The starting design was a helical minibinder of 93 residues, set against a DUF488 family protein from Bacillota. The structures and binding effects described here, however plausible, were computed and not measured.

Target sequence: MNSTNGSNAVVITGSVSSIRSIDCDEIWQITRGGPDVGDAARVFAFAPSPALFQEYRNHWRQKDPEEWWGLYVRQFREELHSQEVEIAVEKLHARVESGRTIALVCFCKDSQYCHRSLVAEFLKDRGFIVEEHQSPRPIDSGIAQVTMFV

Starting design: SVEGMSLEEAEAYMLRLMRENFGYSREEFENLMGPEEGLLDDPELYIELMAEHLRRRAAARAAAGLSGASREEVERAIEQIKPALRVKARLLQ

This is the structural model for those sequences.
């Protein structure tokens, strides 16, 4: 078995709001709905199904996520067991193996109650290195603090 | 004024305008207003992305001979829709 760093696929997950700070070669938008994000590819395989989308819209979106997230997780994980998903994984793998960094984006502020965290987990289980983008936070006036000991 | 609208009222208002000015079906509208917008983290960026999406739809419709709307009419419709998008974003934050 070849032990190669080339098999360490790098995938970034993140919010569309941070898209300008994500350093990547391709953006894959993994949302069922919402507006297109520039020229990003829309990848429905990693998005909730129309049925799960309808359930969230009709019953959950105005509730505390703790009331519905468990149900969402169970259903979305089941949806990741499809041929459409496996085809998308093969395409993702091919791009990463060619040296491209791919970002998977949705509109949620953070990943805690967002399907992108479930996709990240799923891809890690398949051998991808996946990291959630950390948006830079401006340091006030750009002043760096350095502590010196004499 | 749209500021006092409920979520249902804002969505109905937007559906009417998007149907009338951009040819959306209810199904297309519901997909556009997908579940992920309920967790918006930058409402003004989202609204700008939505406006560009509508511009692209209008351009595609004009190119297909499905609409005679001028650029000014398209921009006016977008500006009517934006306040309702802000109301929705506020209510779903």
């Amino acid at each position: 078995m070849n032990s190669t760093n080339g098999s360490n696929a790098v995938v970034i997950t993140g919010s569309v709001s941070s898209i300008r700070s994500i350093d990547c070669d391709e953006i894959w938008q993994i949302t069922r709905g919402g507006p297109d994000v520039g020229d990003a590819a829309r990848v429905f395989a990693f998005a909730p199904s129309p049925a799960l989308f309808q359930e969230y819209r009709n019953h959950w979106r105005q509730k505390d996520p703790e009331e519905w997230w468990g149900l969402y997780v169970r259903q979305f994980r089941e949806e990741l067991h499809s041929q459409e998903v496996e085809i998308a994984v093969e395409k993702l793998h091919a791009r990463v193996e060619s040296g491209r960094t791919i970002a998977l984006v949705c509109f949620c502020k953070d990943s805690q109650y967002c399907h992108r965290s479930l996709v990240a987990e799923f891809l890690k289980d398949r051998g991808f290195i996946v990291e959630e983008h950390q948006s830079p936070r401006p340091i006030d006036s750009g002043i760096a603090q350095v502590t010196m000991f004499v | 004024s749209v500021e006092g609208m409920s979520l249902e009222e804002a969505e109905a208002y937007m559906l009417r305008l998007m149907r009338e000015n951009f040819g959306y079906s209810r199904e297309e509208f519901e997909n556009l207003m997908g579940p992920e917008e309920g967790l918006l983290d930058d409402p003004e960026l989202y609204i700008e992305l939505m406006a560009e999406h509508l511009r692209r739809r209008a351009a595609a419709r004009a190119a297909a001979g499905l609409s005679g709307a001028s650029r000014e009419e398209v921009e006016r419709a977008i500006e009517q829709i934006k306040p309702a998008l802000r109301v929705k974003a506020r209510l779903l934050q």

The binder sat around the target loop running from R32 to G38. From its second helix, N31 and L32 made backbone hydrogen bonds with target G34, while Y46, L49, M50 and H53 of its fourth helix gathered around target P35. To one side, binder L7 rested on target Q62, and binder E11 formed salt bridges with target R57 and R61. Elsewhere, binder D41 lay against target K109, and binder L45 against target V16 and S17.

## Design 1: L32->K/E37->D

With L32->K/E37->D, predicted affinity decreased. The lysine kept the backbone bond to target G34 and formed a salt bridge with target D36, but it gave up the leucine's packing and approached the like charge of target R42. Binder residue 37 was marginal in either form, and binder H53 lost its hold on the target loop. The new ion pair apparently did not repay these costs, and the starting design remained the incumbent, the best so far.

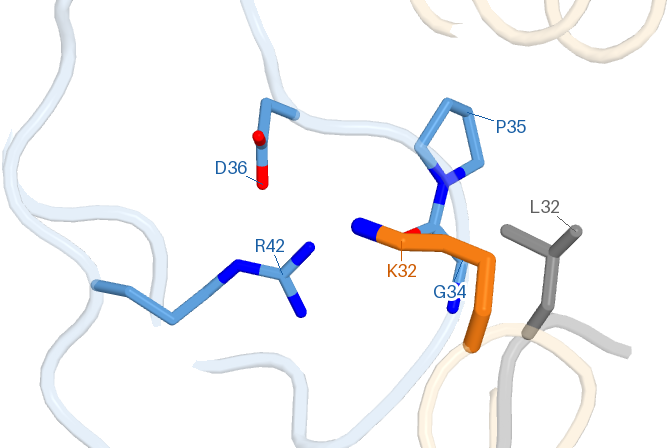
L32->K beside target G34, P35, D36 and R42, with the old side chain gray, the new one orange and target residues blue. Here and below, any dashes link polar atoms that lie close in one sampled model; some don't hold up in repeat predictions, and the text doesn't count them.

## Design 2: R56->K/G68->N

R56->K/G68->N was predicted to boost binding. The arginine had donated a hydrogen bond to the backbone of target G38, whereas the lysine made no lasting contact, nor did binder residue 68 before or after. The gain may have come indirectly from the third helix, where binder E36, L39 and L40 newly engaged target R32, K109 and F107, respectively. Neither substitution could be credited alone, and both passed into the new incumbent.

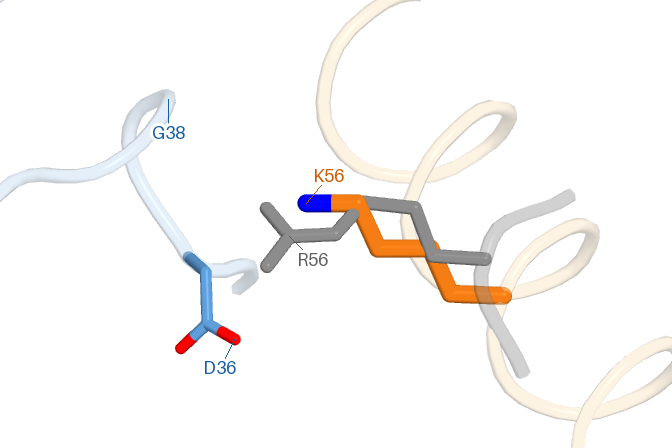
R56->K with target D36 and G38.

## Design 3: E36->Y

Predicted affinity fell with E36->Y. The glutamate had nestled against target T31 and F107, hydrogen-bonding to the backbone of target R32 and G33. Tyrosine kept none of this and offered only a bond from its own backbone to target Y56. The bulky ring seemingly fitted the niche poorly, and it was not retained.

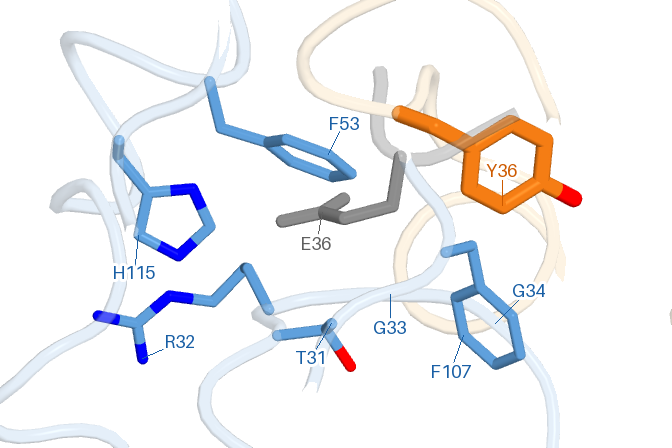
E36->Y among target T31, R32, G33, G34, F53, F107 and H115.

## Design 4: E36->F/D41->E

The E36->F/D41->E design was predicted to bind worse than the incumbent. Phenylalanine found no stable partner. At binder position 41, the longer acid formed a salt bridge with target K109 but surrendered the aspartate's hydrogen bonds to target S15 and S17. The pose also shifted, detaching binder L7 and E11, so the loss could not be traced to one substitution.

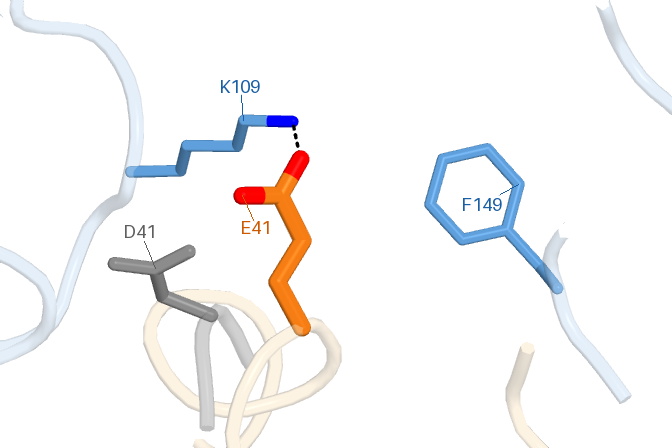
D41->E with target K109 and F149, the old binder overlaid on the new pose.

## Design 5: E36->L

E36->L left predicted affinity essentially unchanged. The leucine had no persistent contact with the target, and the binder adopted a different pose. The glutamate's interactions thus seemed dispensable at this stage, perhaps because another arrangement could compensate. The incumbent stood.

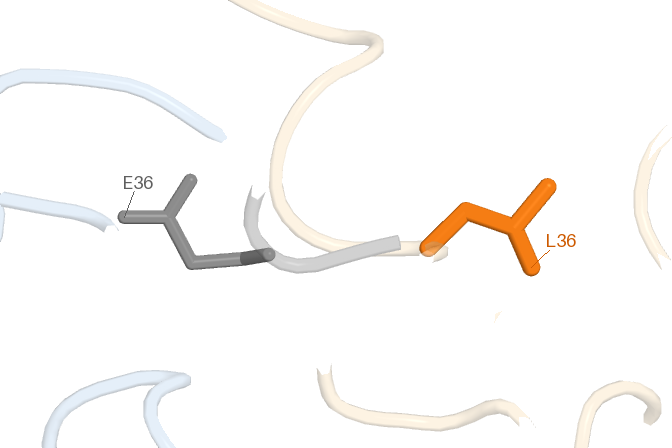
E36->L, with the old binder overlaid on the new pose and no target residue near enough to draw.

## Design 6: D41->Y

After D41->Y, predicted affinity held about level. Tyrosine still leaned on target K109 but lost the bonds to target S15, S17 and F107. As the pose shifted, binder L7 and E11 disengaged, while binder N31, L32 and P35 gained contacts along target G33 to P35. These changes may have offset one another, and the aspartate was kept.

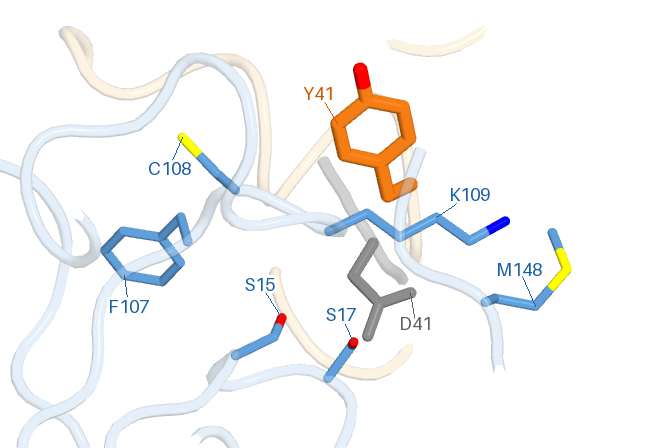
D41->Y near target S15, S17, F107, C108, K109 and M148.

## Design 7: N31->I

With N31->I, predicted affinity rose sharply. The asparagine had only grazed target G33 and G34. Isoleucine packed against target F53, a natural partner for a nonpolar side chain, and its backbone bonded to that of target G34.

The pose shifted as well. Binder P35 settled onto target G33 and G34, and the backbone of binder G34 bonded to target R61, while binder L7 and E11 let go. Design 6 had shifted in a partly similar way without benefit, which suggested that the packing on target F53 mattered. This design became the incumbent.

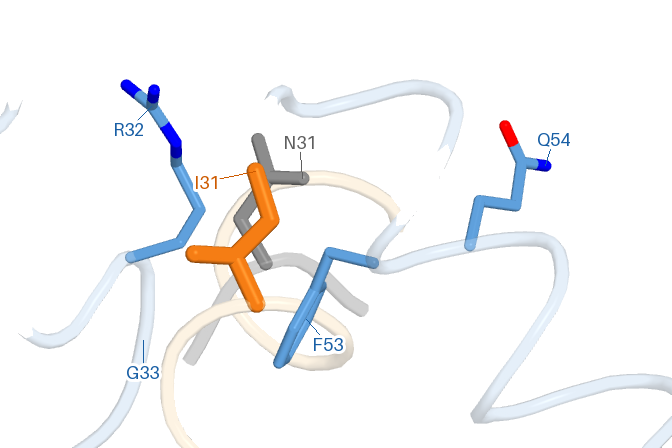
N31->I beside target R32, G33, F53 and Q54.

## Design 8: I31->L/K56->R

I31->L/K56->R was predicted to diminish binding greatly. Leucine preserved the isoleucine's contacts with target G34 and F53. In the incumbent's pose, binder K56 reached both target D36 and the backbone of target G38, and arginine kept only the latter. The missing salt bridge, or a subtler misfit of the differently branched leucine, could have been responsible. Neither substitution was kept.

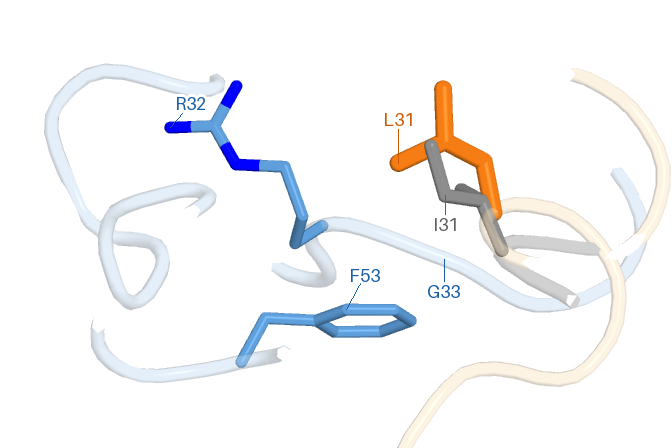
I31->L beside target R32, G33 and F53.

## Design 9: E30->W/L45->R

Predicted affinity decreased steeply with E30->W/L45->R. Tryptophan still lay against target R57 but lacked the backbone hydrogen bond to it. Arginine abandoned the leucine's packing on target V16 and brought a positive charge close to target R20. Trading a hydrophobic contact for repulsion was a likely cost, although the tryptophan may have contributed.

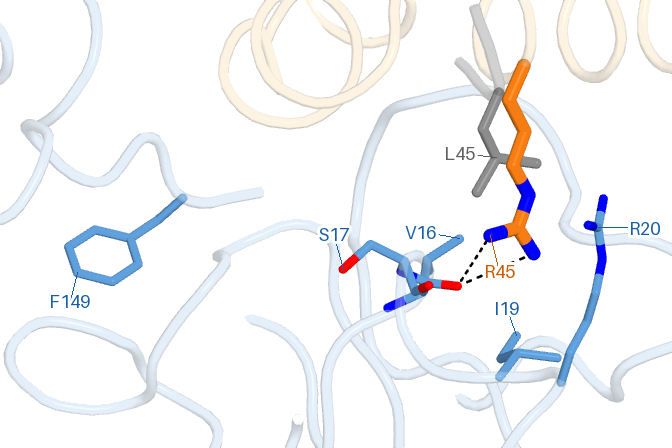
L45->R near target V16, S17, I19, R20 and F149.

## Design 10: E36->W

The E36->W design was predicted to bind far worse. In the incumbent, the glutamate now rested on target R61 and formed a salt bridge with it. Tryptophan instead spread across target G33, G34, F53 and F107, while binder E37 lost its packing on target Y56 and binder D41 its bond to target S15. The added nonpolar contact apparently could not replace the ion pair and these neighboring interactions.

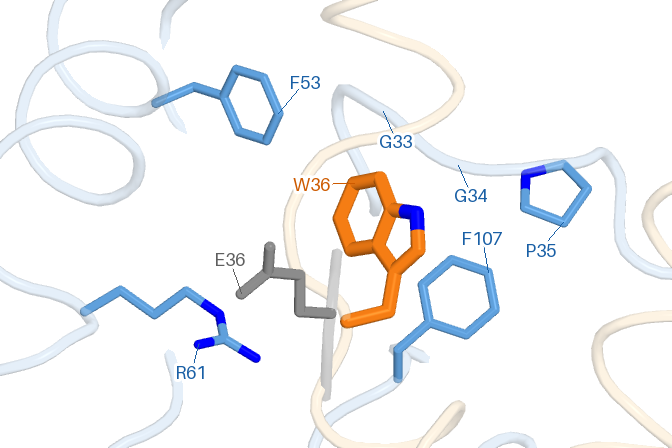
E36->W among target G33, G34, P35, F53, R61 and F107.

## Design 11: E36->R/L49->P

For E36->R/L49->P, predicted affinity fell drastically. No reliable pose emerged, so the new contacts could not be read. On chemical grounds, arginine reversed the charge that had paired with target R61. Proline, which disrupts helices, entered the fourth helix where leucine had covered target P35 and V37. Either could have been damaging.

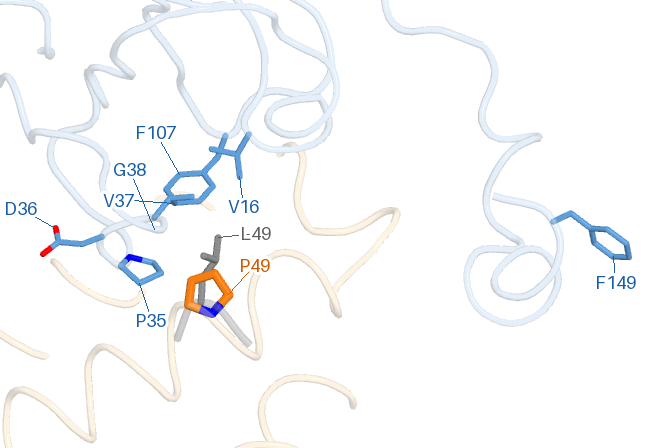
L49->P with target V16, P35, D36, V37, G38, F107 and F149.

## Design 12: M50->F

M50->F was predicted to diminish binding substantially. Like methionine, phenylalanine touched target P35, but the pose moved. Binder L7 and E11 returned to the target, while binder I31 and G34 lost their backbone bonds to target G34 and R61, respectively. The rigid ring may have prevented the close seating that a flexible methionine allowed.

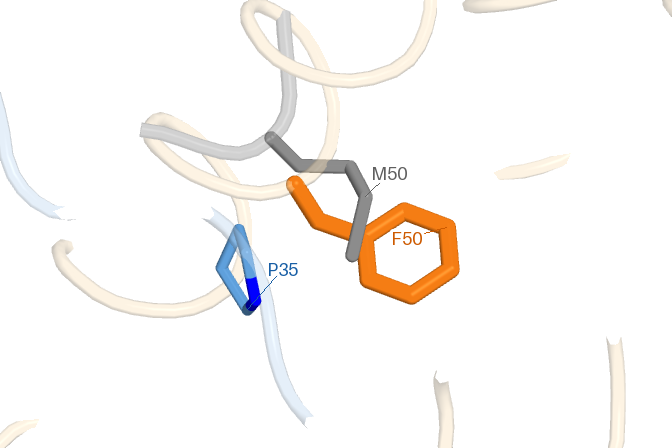
M50->F against target P35.

## Design 13: L49->N/H53->W

L49->N/H53->W brought a large decrease in predicted affinity. The polar asparagine reached target P35 but no longer V37. Tryptophan lay on target P35 and D36 without the histidine's hydrogen bond to the D36 backbone, and binder K56 lost its salt bridge. Together, the substitutions appeared to loosen both the nonpolar and the polar hold on this loop.

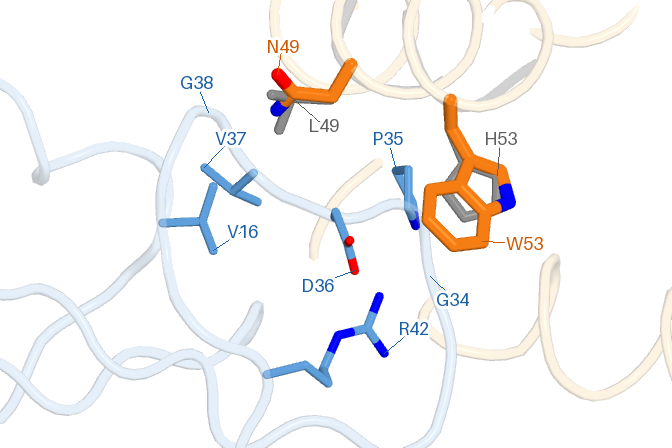
L49->N/H53->W with target V16, G34, P35, D36, V37, G38 and R42.

## Design 14: L49->Y

With L49->Y, the design was predicted to bind much worse. Tyrosine retained the leucine's contacts with target P35 and V37, so the likely trouble lay elsewhere. Binder P35 left target G33 and G34 and touched target Y56, and the backbone bond from binder G34 to target R61 disappeared. The larger residue may have displaced these more distant parts of the interface.

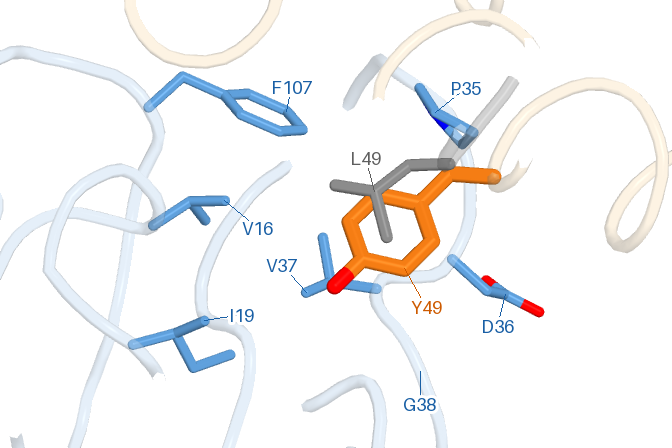
L49->Y among target V16, I19, P35, D36, V37, G38 and F107.

## Design 15: E36->P/D41->S

Predicted affinity fell heavily with E36->P/D41->S. Proline forfeited the salt bridge to target R61, and the short serine merely brushed target K109, without bonding to target S15 or S17. Binder P35 also lost packing on target G34 and F107. Removing both acids probably unseated this stretch of the binder, though their separate shares were unknown.

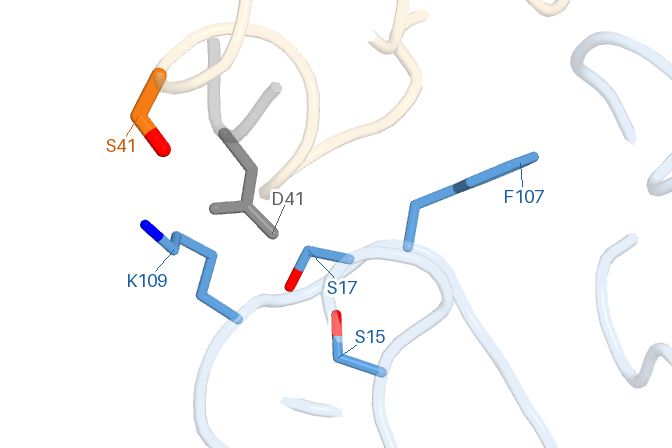
D41->S near target S15, S17, F107 and K109.

## Design 16: E36->T

E36->T was predicted to diminish binding. Threonine, short and uncharged, packed on target F107 instead of pairing with target R61, and binder G34 lost its bond to that arginine. Binder E37 took over the salt bridge, which may explain why the decline was milder than with tryptophan.

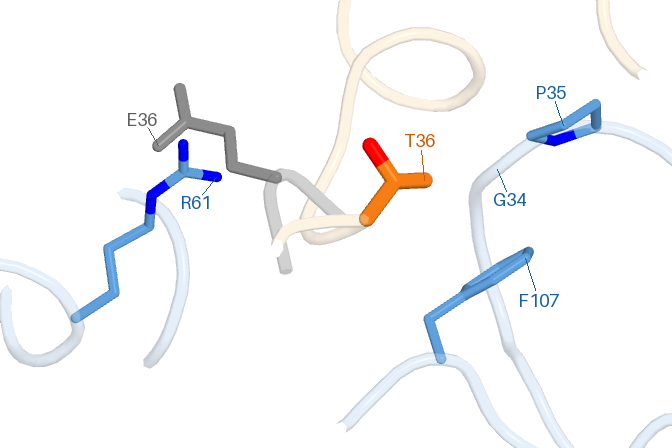
E36->T with target G34, P35, R61 and F107.

## Design 17: L32->F/G38->P

A large fall in predicted affinity followed L32->F/G38->P. Phenylalanine kept the leucine's contacts with target G34 and extended to target P35, while proline packed on target F107, which the glycine had scarcely reached. However, binder I31 lost its backbone bond, binder P35 left target F53, and binder E37 lost its packing on target Y56. The added bulk or backbone rigidity seemingly disturbed a more valuable fit.

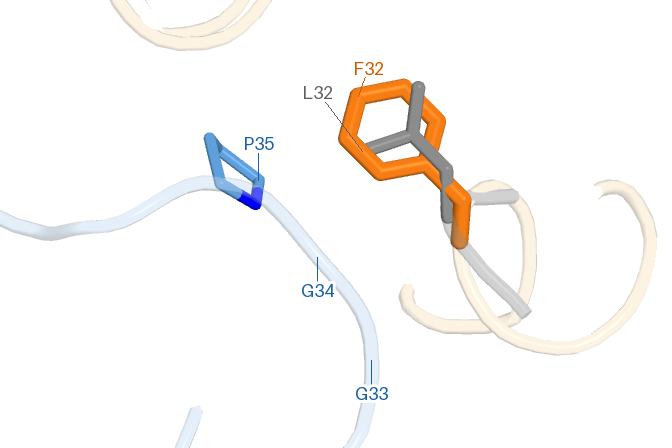
L32->F beside target G33, G34 and P35.

## Design 18: E30->D/E37->R

The E30->D/E37->R design was predicted to bind far worse. Aspartate exchanged packing and a backbone bond for a salt bridge with target R57. Arginine lost the glutamate's hydrogen bond to target Y56 and stretched to target W68 and Y113. The pose shifted, restoring contacts of binder L7 and E11 but breaking the bonds of binder G34 and D41. The lost seating probably outweighed the new contacts.

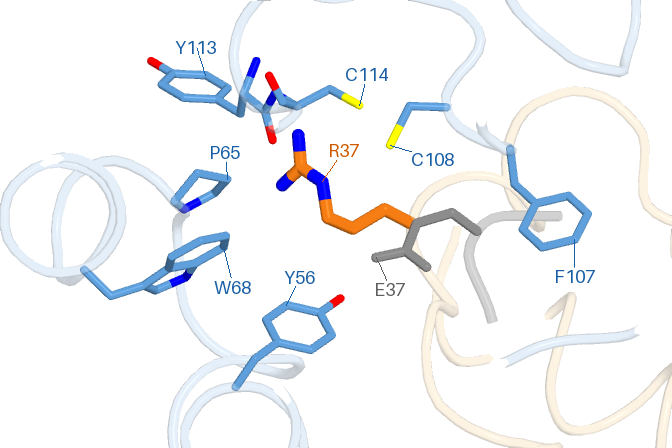
E37->R among target Y56, P65, W68, F107, C108, Y113 and C114.

## What the target asked of a binder

The best design overall was design 7, carrying N31->I/R56->K/G68->N. It was predicted to bind far better than the starting design, and its interface was modelled with confidence.

Final design: SVEGMSLEEAEAYMLRLMRENFGYSREEFEILMGPEEGLLDDPELYIELMAEHLRKRAAARAAAGLSNASREEVERAIEQIKPALRVKARLLQ

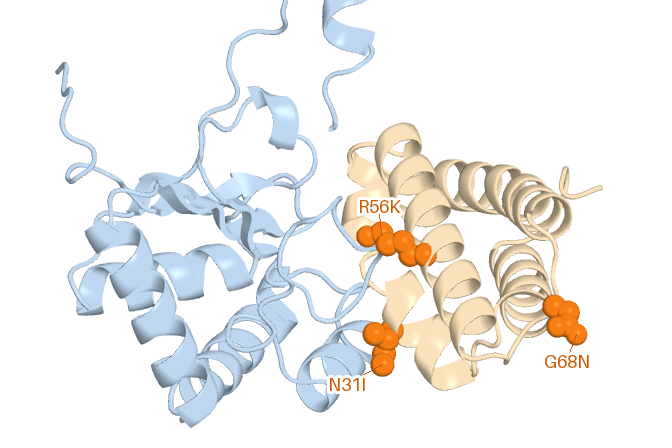
The whole final complex, with the target pale blue, the binder pale orange and side chains differing from the start as orange spheres.

The predictions favored a close fit around target G33 to G38. The clearest gain came from isoleucine at binder position 31, packed on target F53. Binder I31 and L32 bonded to the backbone of target G34, and binder P35 lay against target G33, G34, F53 and F107. Binder Y46, L49, M50 and H53 enclosed target P35, with leucine at 49 and methionine at 50 each preferred to an aromatic replacement. Binder L45 supplied a nonpolar partner for target V16.

Around this core, the favored design placed binder E36 against target R61, E37 against target Y56, D41 against target S15 and S17, and K56 against target D36, with binder E30 resting on target R57. Support for these was uneven: most were changed in pairs, and in an earlier pose leucine at 36 and tyrosine at 41 were each tolerated.

The predictions argued against aromatic residues at binder positions 36, 49 and 50 and, less directly, against positive charges near target R20, R42 or R61 and proline within the fourth helix. Salt bridges from binder E11 proved expendable, and new contacts did not pay when they disturbed the seating on the target loop.